User: An 80-residue minibinder covers a surface of helices, strands and loops on a lipocalin/cytosolic fatty-acid binding domain-containing protein from Hymenoptera. What does it touch there?

Target: MVQIVGKYQYASAENFEEYIKSFGRAEVTEMFLRSTPLVEIQQNGDQWSITVTNQGKSANTATFKLGETYDELLPSQGVTLKSVTTKEGDNFRTETTMGTDKSIRIYEFTDTGMIVHLSSTKSDIKAKRIYKRV

Starting binder: NEEEDEESKIMRSLLKDVIKEFGKEQGIEEVEVKWSEDGREMIITLKTDDPKITAEEFVEKLMESDDFKDLLLELAQELV

Predicted complex (target, then binder):
């Protein structure tokens, strides 16, 4: 039994700088390297929500049902993308569509928190963002 | 709060630049990019009397632009 519902505070990363830089646009790399978000995951029946709160910014909440396409807002940009989240074992897998390409987030839930594995069809680099359950 | 506002301004300026340059590539000399009052919607206005593509075609082609997709992939780190 793995705990999914809870609050997760960003702690560290692996390959994150290399991952961001692999897209060839370095203008915002430092902004994201400084980021220490809090992620809250909640469930109400078959509806899930994931809320990300970055330092000094308003919280952003995505609400979804597993296997159903939903709109996911990039809150600072006013850009909405199509995402789908499925359950793979005890993990969540989120695919966000960008034309014919995808951004992939795999949420691995552990005894101490979660690890978000980052990959994309536009990069050979994979990264991790590591969170502690609080 | 001012640092958050400054970061949003930087990201929006990058989006404007990429979208306007894409518009020029499509033969549209005047493209305006604005955000709704609550900031949750981006509004792209193609200022032309005789557009060579529809608004829907513009967005479809923009979403396939490597420059735009690369920027979106960086900005999507806001989601984690």
């Amino acid at each position: 039994m793995v705990q999914i519902v809870g609050k997760y505070q960003y702690a560290s990363a692996e390959n994150f700088e290399e991952y961001i830089k692999s897209f060839g646009r370095a203008e915002v790399t430092e902004m994201f390297l400084r980021s220490t978000p809090l992620v809250e995951i909640q469930q109400n029946g078959d509806q899930w929500s994931i809320t990300v709160t970055n330092q000094g910014k308003s919280a952003n909440t995505a609400t979804f049902k597993l296997g159903e396409t939903y709109d996911e807002l990039l809150p600072s940009q006013g850009v909405t993308l199509k995402s789908v989240t499925t359950k793979e074992g005890d993990n969540f897998r989120t695919e966000t569509t960008m034309g014919t390409d995808k951004s992939i987030r795999i949420y691995e839930f552990t005894d101490t928190g979660m690890i978000v594995h980052l990959s994309s069809t536009k990069s050979d680099i994979k990264a991790k963002r590591i969170y502690k359950r609080v | 709060n001012e640092e958050e506002d400054e970061e949003s301004k930087i990201m929006r300026s990058l989006l404007k630049d990429v979208i306007k340059e894409f518009g020029k590539e499509q033969g549209i000399e005047e493209v305006e990019v604005k955000w709704s009052e609550d900031g949750r919607e981006m509004i792209i206005t193609l200022k032309t009397d005789d557009p060579k593509i529809t608004a829907e075609e513009f967005v479809e082609k923009l979403m396939e632009s490597d420059d735009f997709k690369d920027l979106l992939l960086e900005l999507a780190q806001e989601l984690v």

Reply: Its third helix lies against the target's Phe16, Ile20, Phe23, Phe32 and Met98, ending beside Arg105 and Arg129. Its first helix and strands meet the target's loop around Gln77. All structures and binding effects here are computed, not measured. Each candidate is compared with the template, the best design so far.

User: What does Leu79→Asn do to binding?

Reply: Predicted binding weakens. Leu79, in the third helix, rests against the target's Glu72, Leu74 and Arg105. Asn instead hydrogen-bonds to the target's Asn60 and Leu73 backbone, which apparently does not repay the lost nonpolar contact.

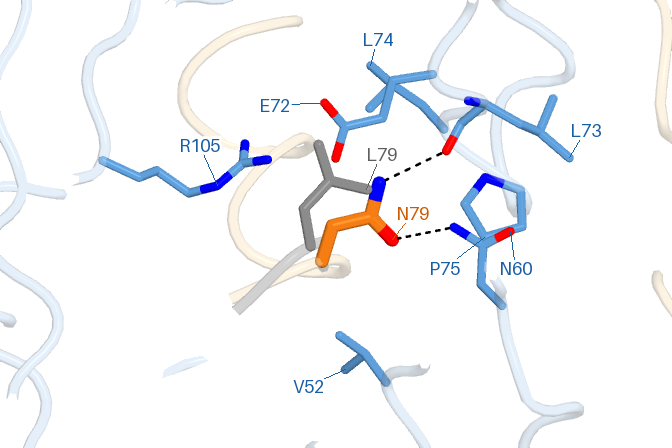
Leu79→Asn near the target's Asn60, Leu74 and Arg105, with the old side chain gray, the new one orange and target residues blue. The close-ups each come from a single predicted structure, whose polar contacts are dashed; the text follows the consensus of the predictions, so the two can differ.

User: What would you expect from Glu4→Arg, Lys69→Ser and Leu75→Glu together?

Reply: Probably weaker binding. In the first helix, Arg4 trades backbone hydrogen bonds with the target's Lys57 and Ser58 for one with Gln55. In the third, Ser69 loses the salt bridge to the target's Asp101, while Glu75 adds a hydrogen bond to its Gln77. No mutation can be blamed individually.

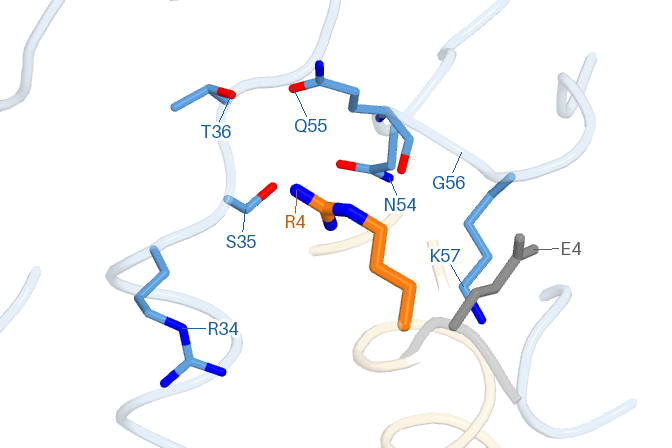
Glu4→Arg near the target's Gln55 and Lys57.

User: Suppose Glu74→Val were present. Would the binder be poorer?

Reply: No, it is predicted to be better, and this becomes the template. Both side chains touch the target's Ile20, Phe23 and Arg25, but Val contacts Phe32 in place of Val28. This largely nonpolar patch probably suits a hydrocarbon better than a carboxylate, which is costly to take out of water.

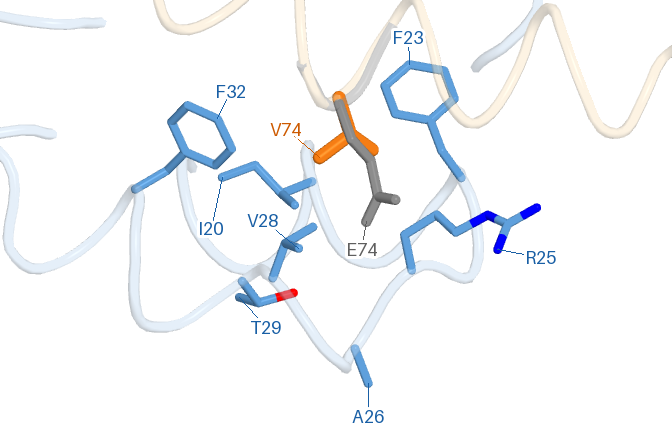
Glu74→Val among the target's Ile20, Phe23, Arg25 and Phe32.

User: Summarise the effect of Arg40→Glu, Asp70→Tyr and Leu71→Ile.

Reply: Reduced binding is predicted. Glu40, in a loop, still touches the target's Leu73, and Ile71 its Arg25. Tyr70 lies against the target's Phe23 and Lys122 but lacks Asp's salt bridge to that lysine, one possible cost among these changes.

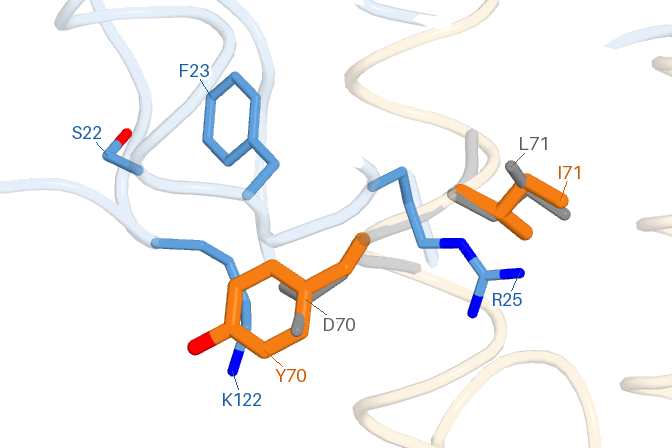
Asp70→Tyr and Leu71→Ile beside the target's Phe23, Arg25 and Lys122.

User: Is Glu3→Arg an improvement or a regression?

Reply: Neither; it is modelled on par, so Glu stays. A salt bridge to the target's Arg34 gives way to neighbouring positive charges. That pairing, near the binder's N-terminus, seems to matter little.

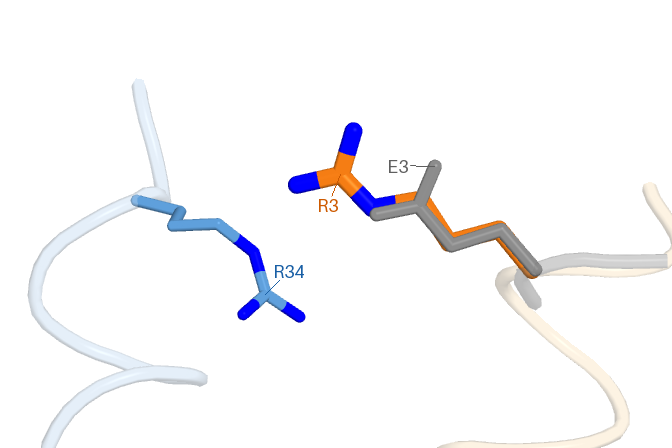
Glu3→Arg beside the target's Arg34.

User: What consequence does the binder's Gln77→Ala have?

Reply: Essentially none is predicted, and Gln stays. Ala still touches the target's Phe16 and Phe32 from the third helix, suggesting that the amide is dispensable.

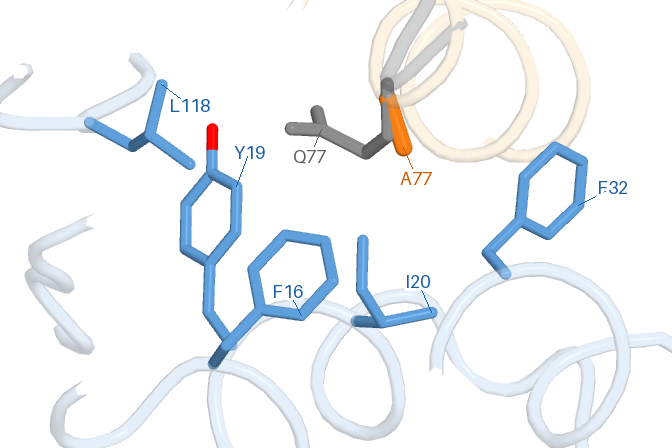
Gln77→Ala near the target's Phe16 and Phe32.

User: What do you expect of Leu15→Phe, Leu75→Ile and Val80→Gln?

Reply: Probably stronger binding, so all three enter the template. Phe15 keeps the first helix against the target's Gln77. Ile75 retains contact with the target's Phe32 and Gln77 and adds Leu74. At the C-terminus, Gln80 keeps the target's Arg105, Leu118, Arg129 and Tyr131 as partners, reaches Val116, and adds a backbone hydrogen bond to Arg129. A closer fit may explain the gain, but the credit belongs to the set.

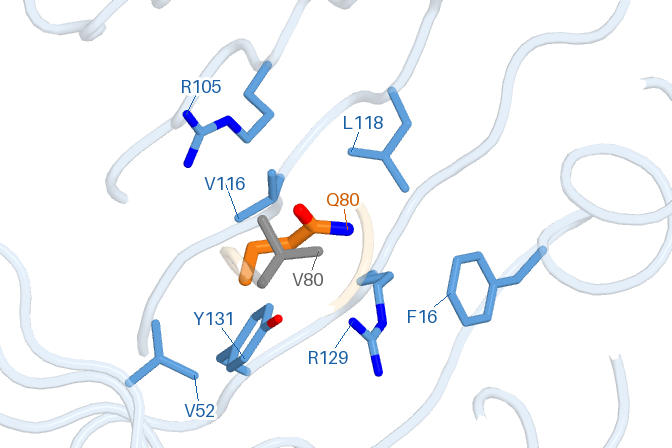
Val80→Gln among the target's Arg105, Val116, Leu118, Arg129 and Tyr131.

User: With Glu4→Ile, Glu7→Gln and Gln80→Arg, would the binder be poorer?

Reply: Yes, by prediction. Position 4 hardly engages the target either way. Gln7 trades a salt bridge with the target's Arg34 for a hydrogen bond to Lys57. Arg80 keeps only the target's Leu118, losing the backbone bonds to Arg129 and Tyr131. A positive side chain may sit badly among arginines, though its effect is not isolated.

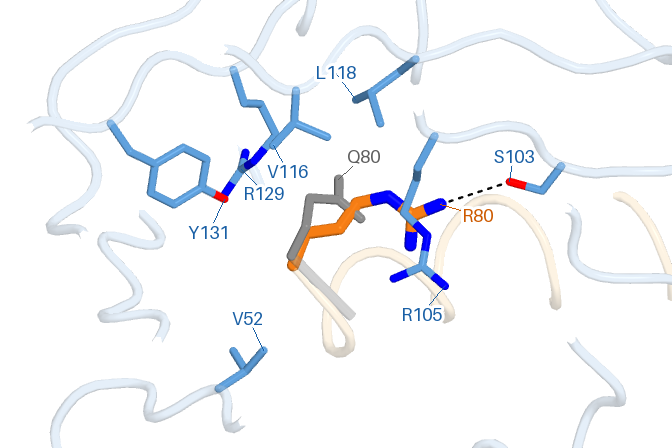
Gln80→Arg near the target's Arg105, Leu118 and Arg129.

User: How would you sum up Arg40→Lys?

Reply: Predicted binding is unaltered, and Arg stays. Both positive side chains only graze the target's Leu73 and Gly78.

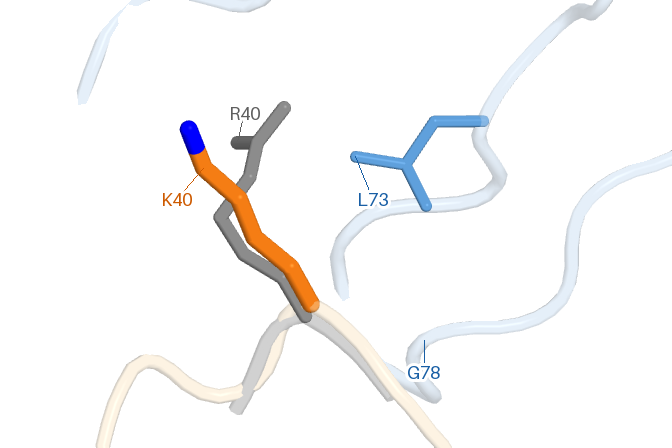
Arg40→Lys near the target's Leu73 and Gly78.

User: Is Trp35→Gln a step forward or back?

Reply: A step back in predicted binding. From the first strand, Trp35 leans on the target's Gln77 and hydrogen-bonds to its side chain and backbone. Gln retains only the backbone bond, so the broad indole ring probably helps hold that loop.

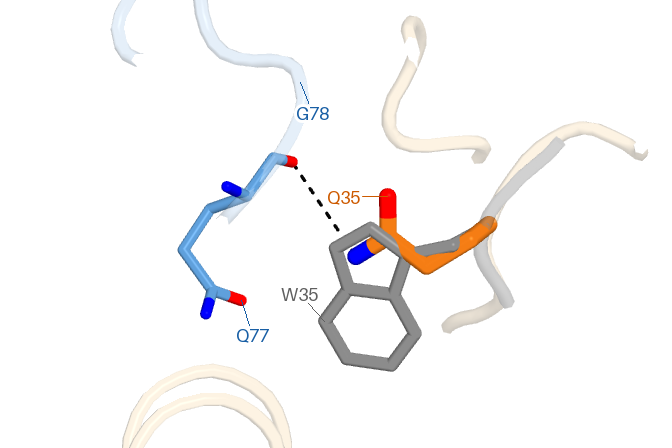
Trp35→Gln beside the target's Gln77 and Gly78.

User: How does Val74→Ile affect binding?

Reply: Computed binding is about the same, so Val stays. Ile keeps Val's partners and adds the target's Val28, while the binder's Gln77 and Glu78 lose some contact. Either branched hydrocarbon seems to suit the patch.

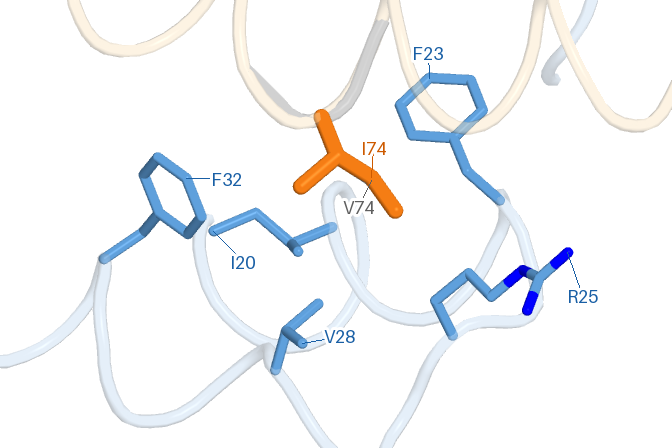
Val74→Ile among the target's Ile20, Phe23, Val28 and Phe32.

User: What would Leu71→Phe be likely to do?

Reply: Probably weaken binding greatly. Phe rests on the target's Arg25 just as Leu does, so the local contacts do not explain the drop. Elsewhere, Trp35 loses a hydrogen bond and Met42 parts from the target's Val79; perhaps the ring shifts how the binder sits.

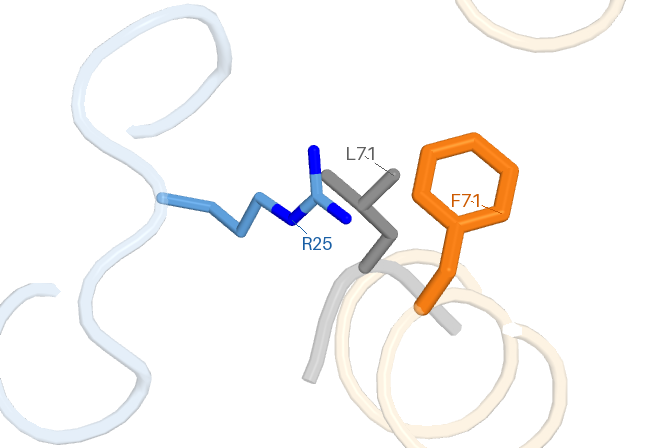
Leu71→Phe beside the target's Arg25.

User: Suppose Glu41→Arg were present. Would binding suffer?

Reply: No, it is predicted to be about as good, and Glu stays. This loop position only brushes the target's Gly78 with either charge.

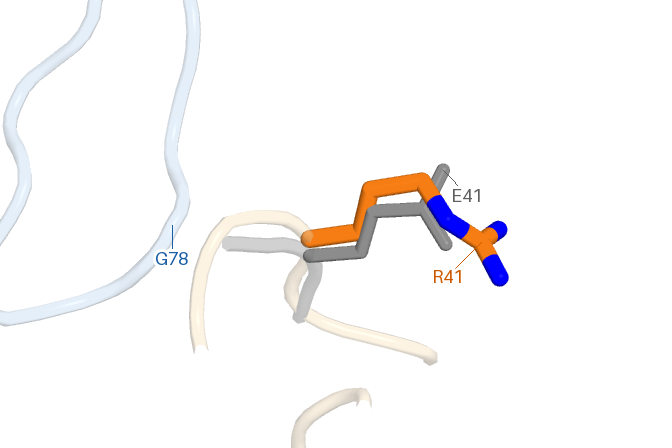
Glu41→Arg near the target's Gly78.

User: Summarise the outcome of Leu73→Trp, Ile75→Val and Leu79→Ile.

Reply: Greatly reduced binding is predicted. Trp73 keeps the target's Phe23, Met98 and Ser103, leaves Lys122, spreads to Asp101 and Lys102, and hydrogen-bonds to Ser120. Val75 loses the target's Phe32, and Ile79 loses its packing against Arg105. Crowding at one position and a looser fit at the others are plausible but inseparable causes.

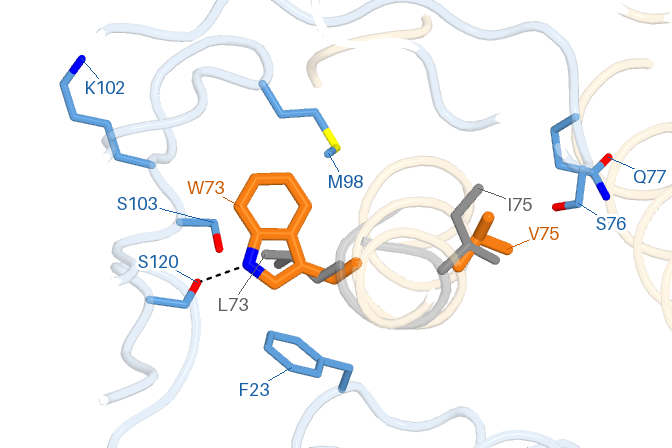
Leu73→Trp and Ile75→Val near the target's Phe23, Gln77, Met98 and Ser120.

User: Are Asp70→Leu, Leu71→Tyr and Leu79→Arg together an improvement or a regression?

Reply: A large predicted regression. Leu70 gains the target's Arg25 but gives up the Lys122 salt bridge. Tyr71 extends to the target's Val28 and hydrogen-bonds to Glu27. Arg79 forms a salt bridge with the target's Glu72 and backbone bonds with Ile50 and Asn60, yet brings positive charge close to Arg105. The result echoes the single mutations at 71 and 79, without showing which change dominates.

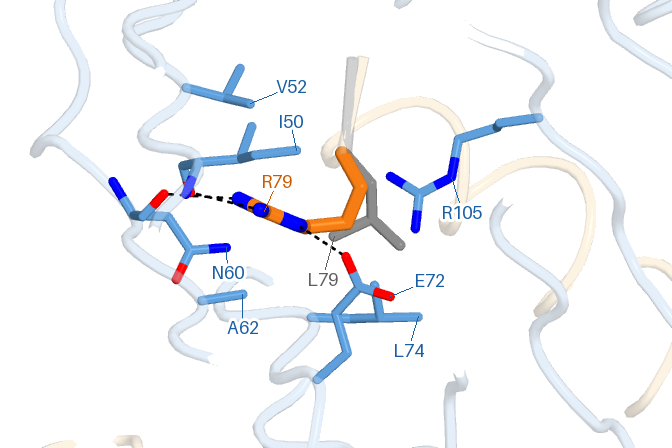
Leu79→Arg among the target's Asn60, Glu72, Leu74 and Arg105.

User: What does Glu64→Asp mean for binding?

Reply: No real change is predicted, so Glu stays. From the second helix, both acids touch the target's Gly99 and hydrogen-bond to Thr100. Asp sits near the target's negative Asp101 without evident cost.

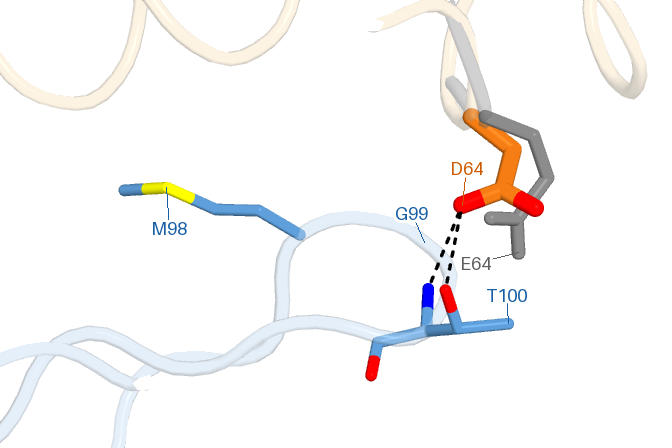
Glu64→Asp beside the target's Gly99 and Thr100.

User: What would you expect from Glu7→Leu, Val18→Asp and Lys69→Ser?

Reply: Probably much weaker binding. Leu7 still touches the target's Met31 but loses the Arg34 salt bridge. Asp18 turns a glancing contact with the target's Arg25 into a salt bridge. Ser69 largely withdraws from the target's Met98, Asp101 and Lys122. Both candidates with Ser69 fare worse, hinting that Lys matters, though neither isolates it.

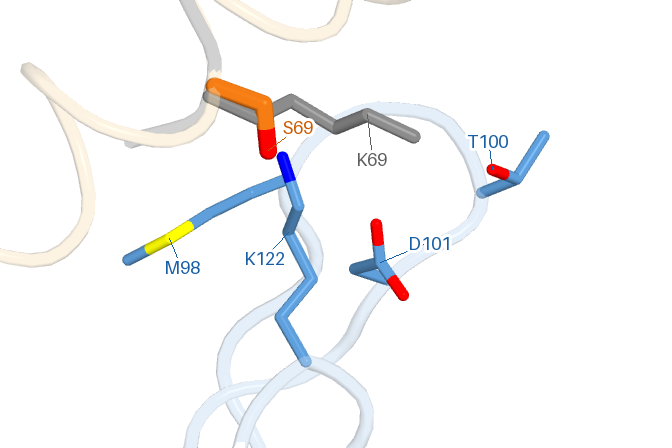
Lys69→Ser near the target's Met98, Asp101 and Lys122.

User: Which design is best overall, and what does this target want?

Reply: The template carrying Leu15→Phe, Glu74→Val, Leu75→Ile and Val80→Gln. It is predicted to bind better than the start, with a confidently modelled interface.

Final binder: NEEEDEESKIMRSLFKDVIKEFGKEQGIEEVEVKWSEDGREMIITLKTDDPKITAEEFVEKLMESDDFKDLLLVIAQELQ

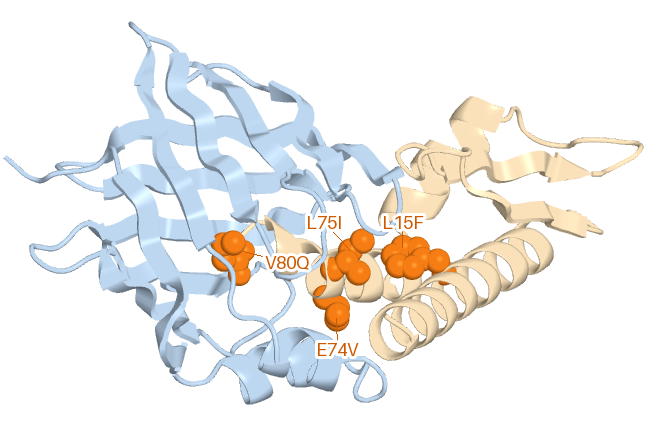
The final complex, with the target pale blue, the binder pale orange and side chains that differ from the start as orange spheres.

The predictions favor a third helix with a fitted nonpolar face: Val or Ile at 74 against the target's Ile20, Phe23 and Phe32, Leu at 71 by its Arg25, and Leu at 79 by its Leu74. They also favor the binder's Trp35 against the target's Gln77.

Support for the binder's Phe15, Leu73, Ile75 and Gln80 comes only from combined mutations. The same holds for the charge pairs of Glu7, Lys69 and Asp70 with the target's Arg34, Asp101 and Lys122, respectively. Binder positions 3, 40, 41, 64 and 77 tolerate the substitutions tried.

The predictions argue against a carboxylate at 74, an aromatic ring at 71, a polar side chain at 79 and losing the indole at 35. More tentatively, they disfavor extra bulk at 73 and positive charge at 80.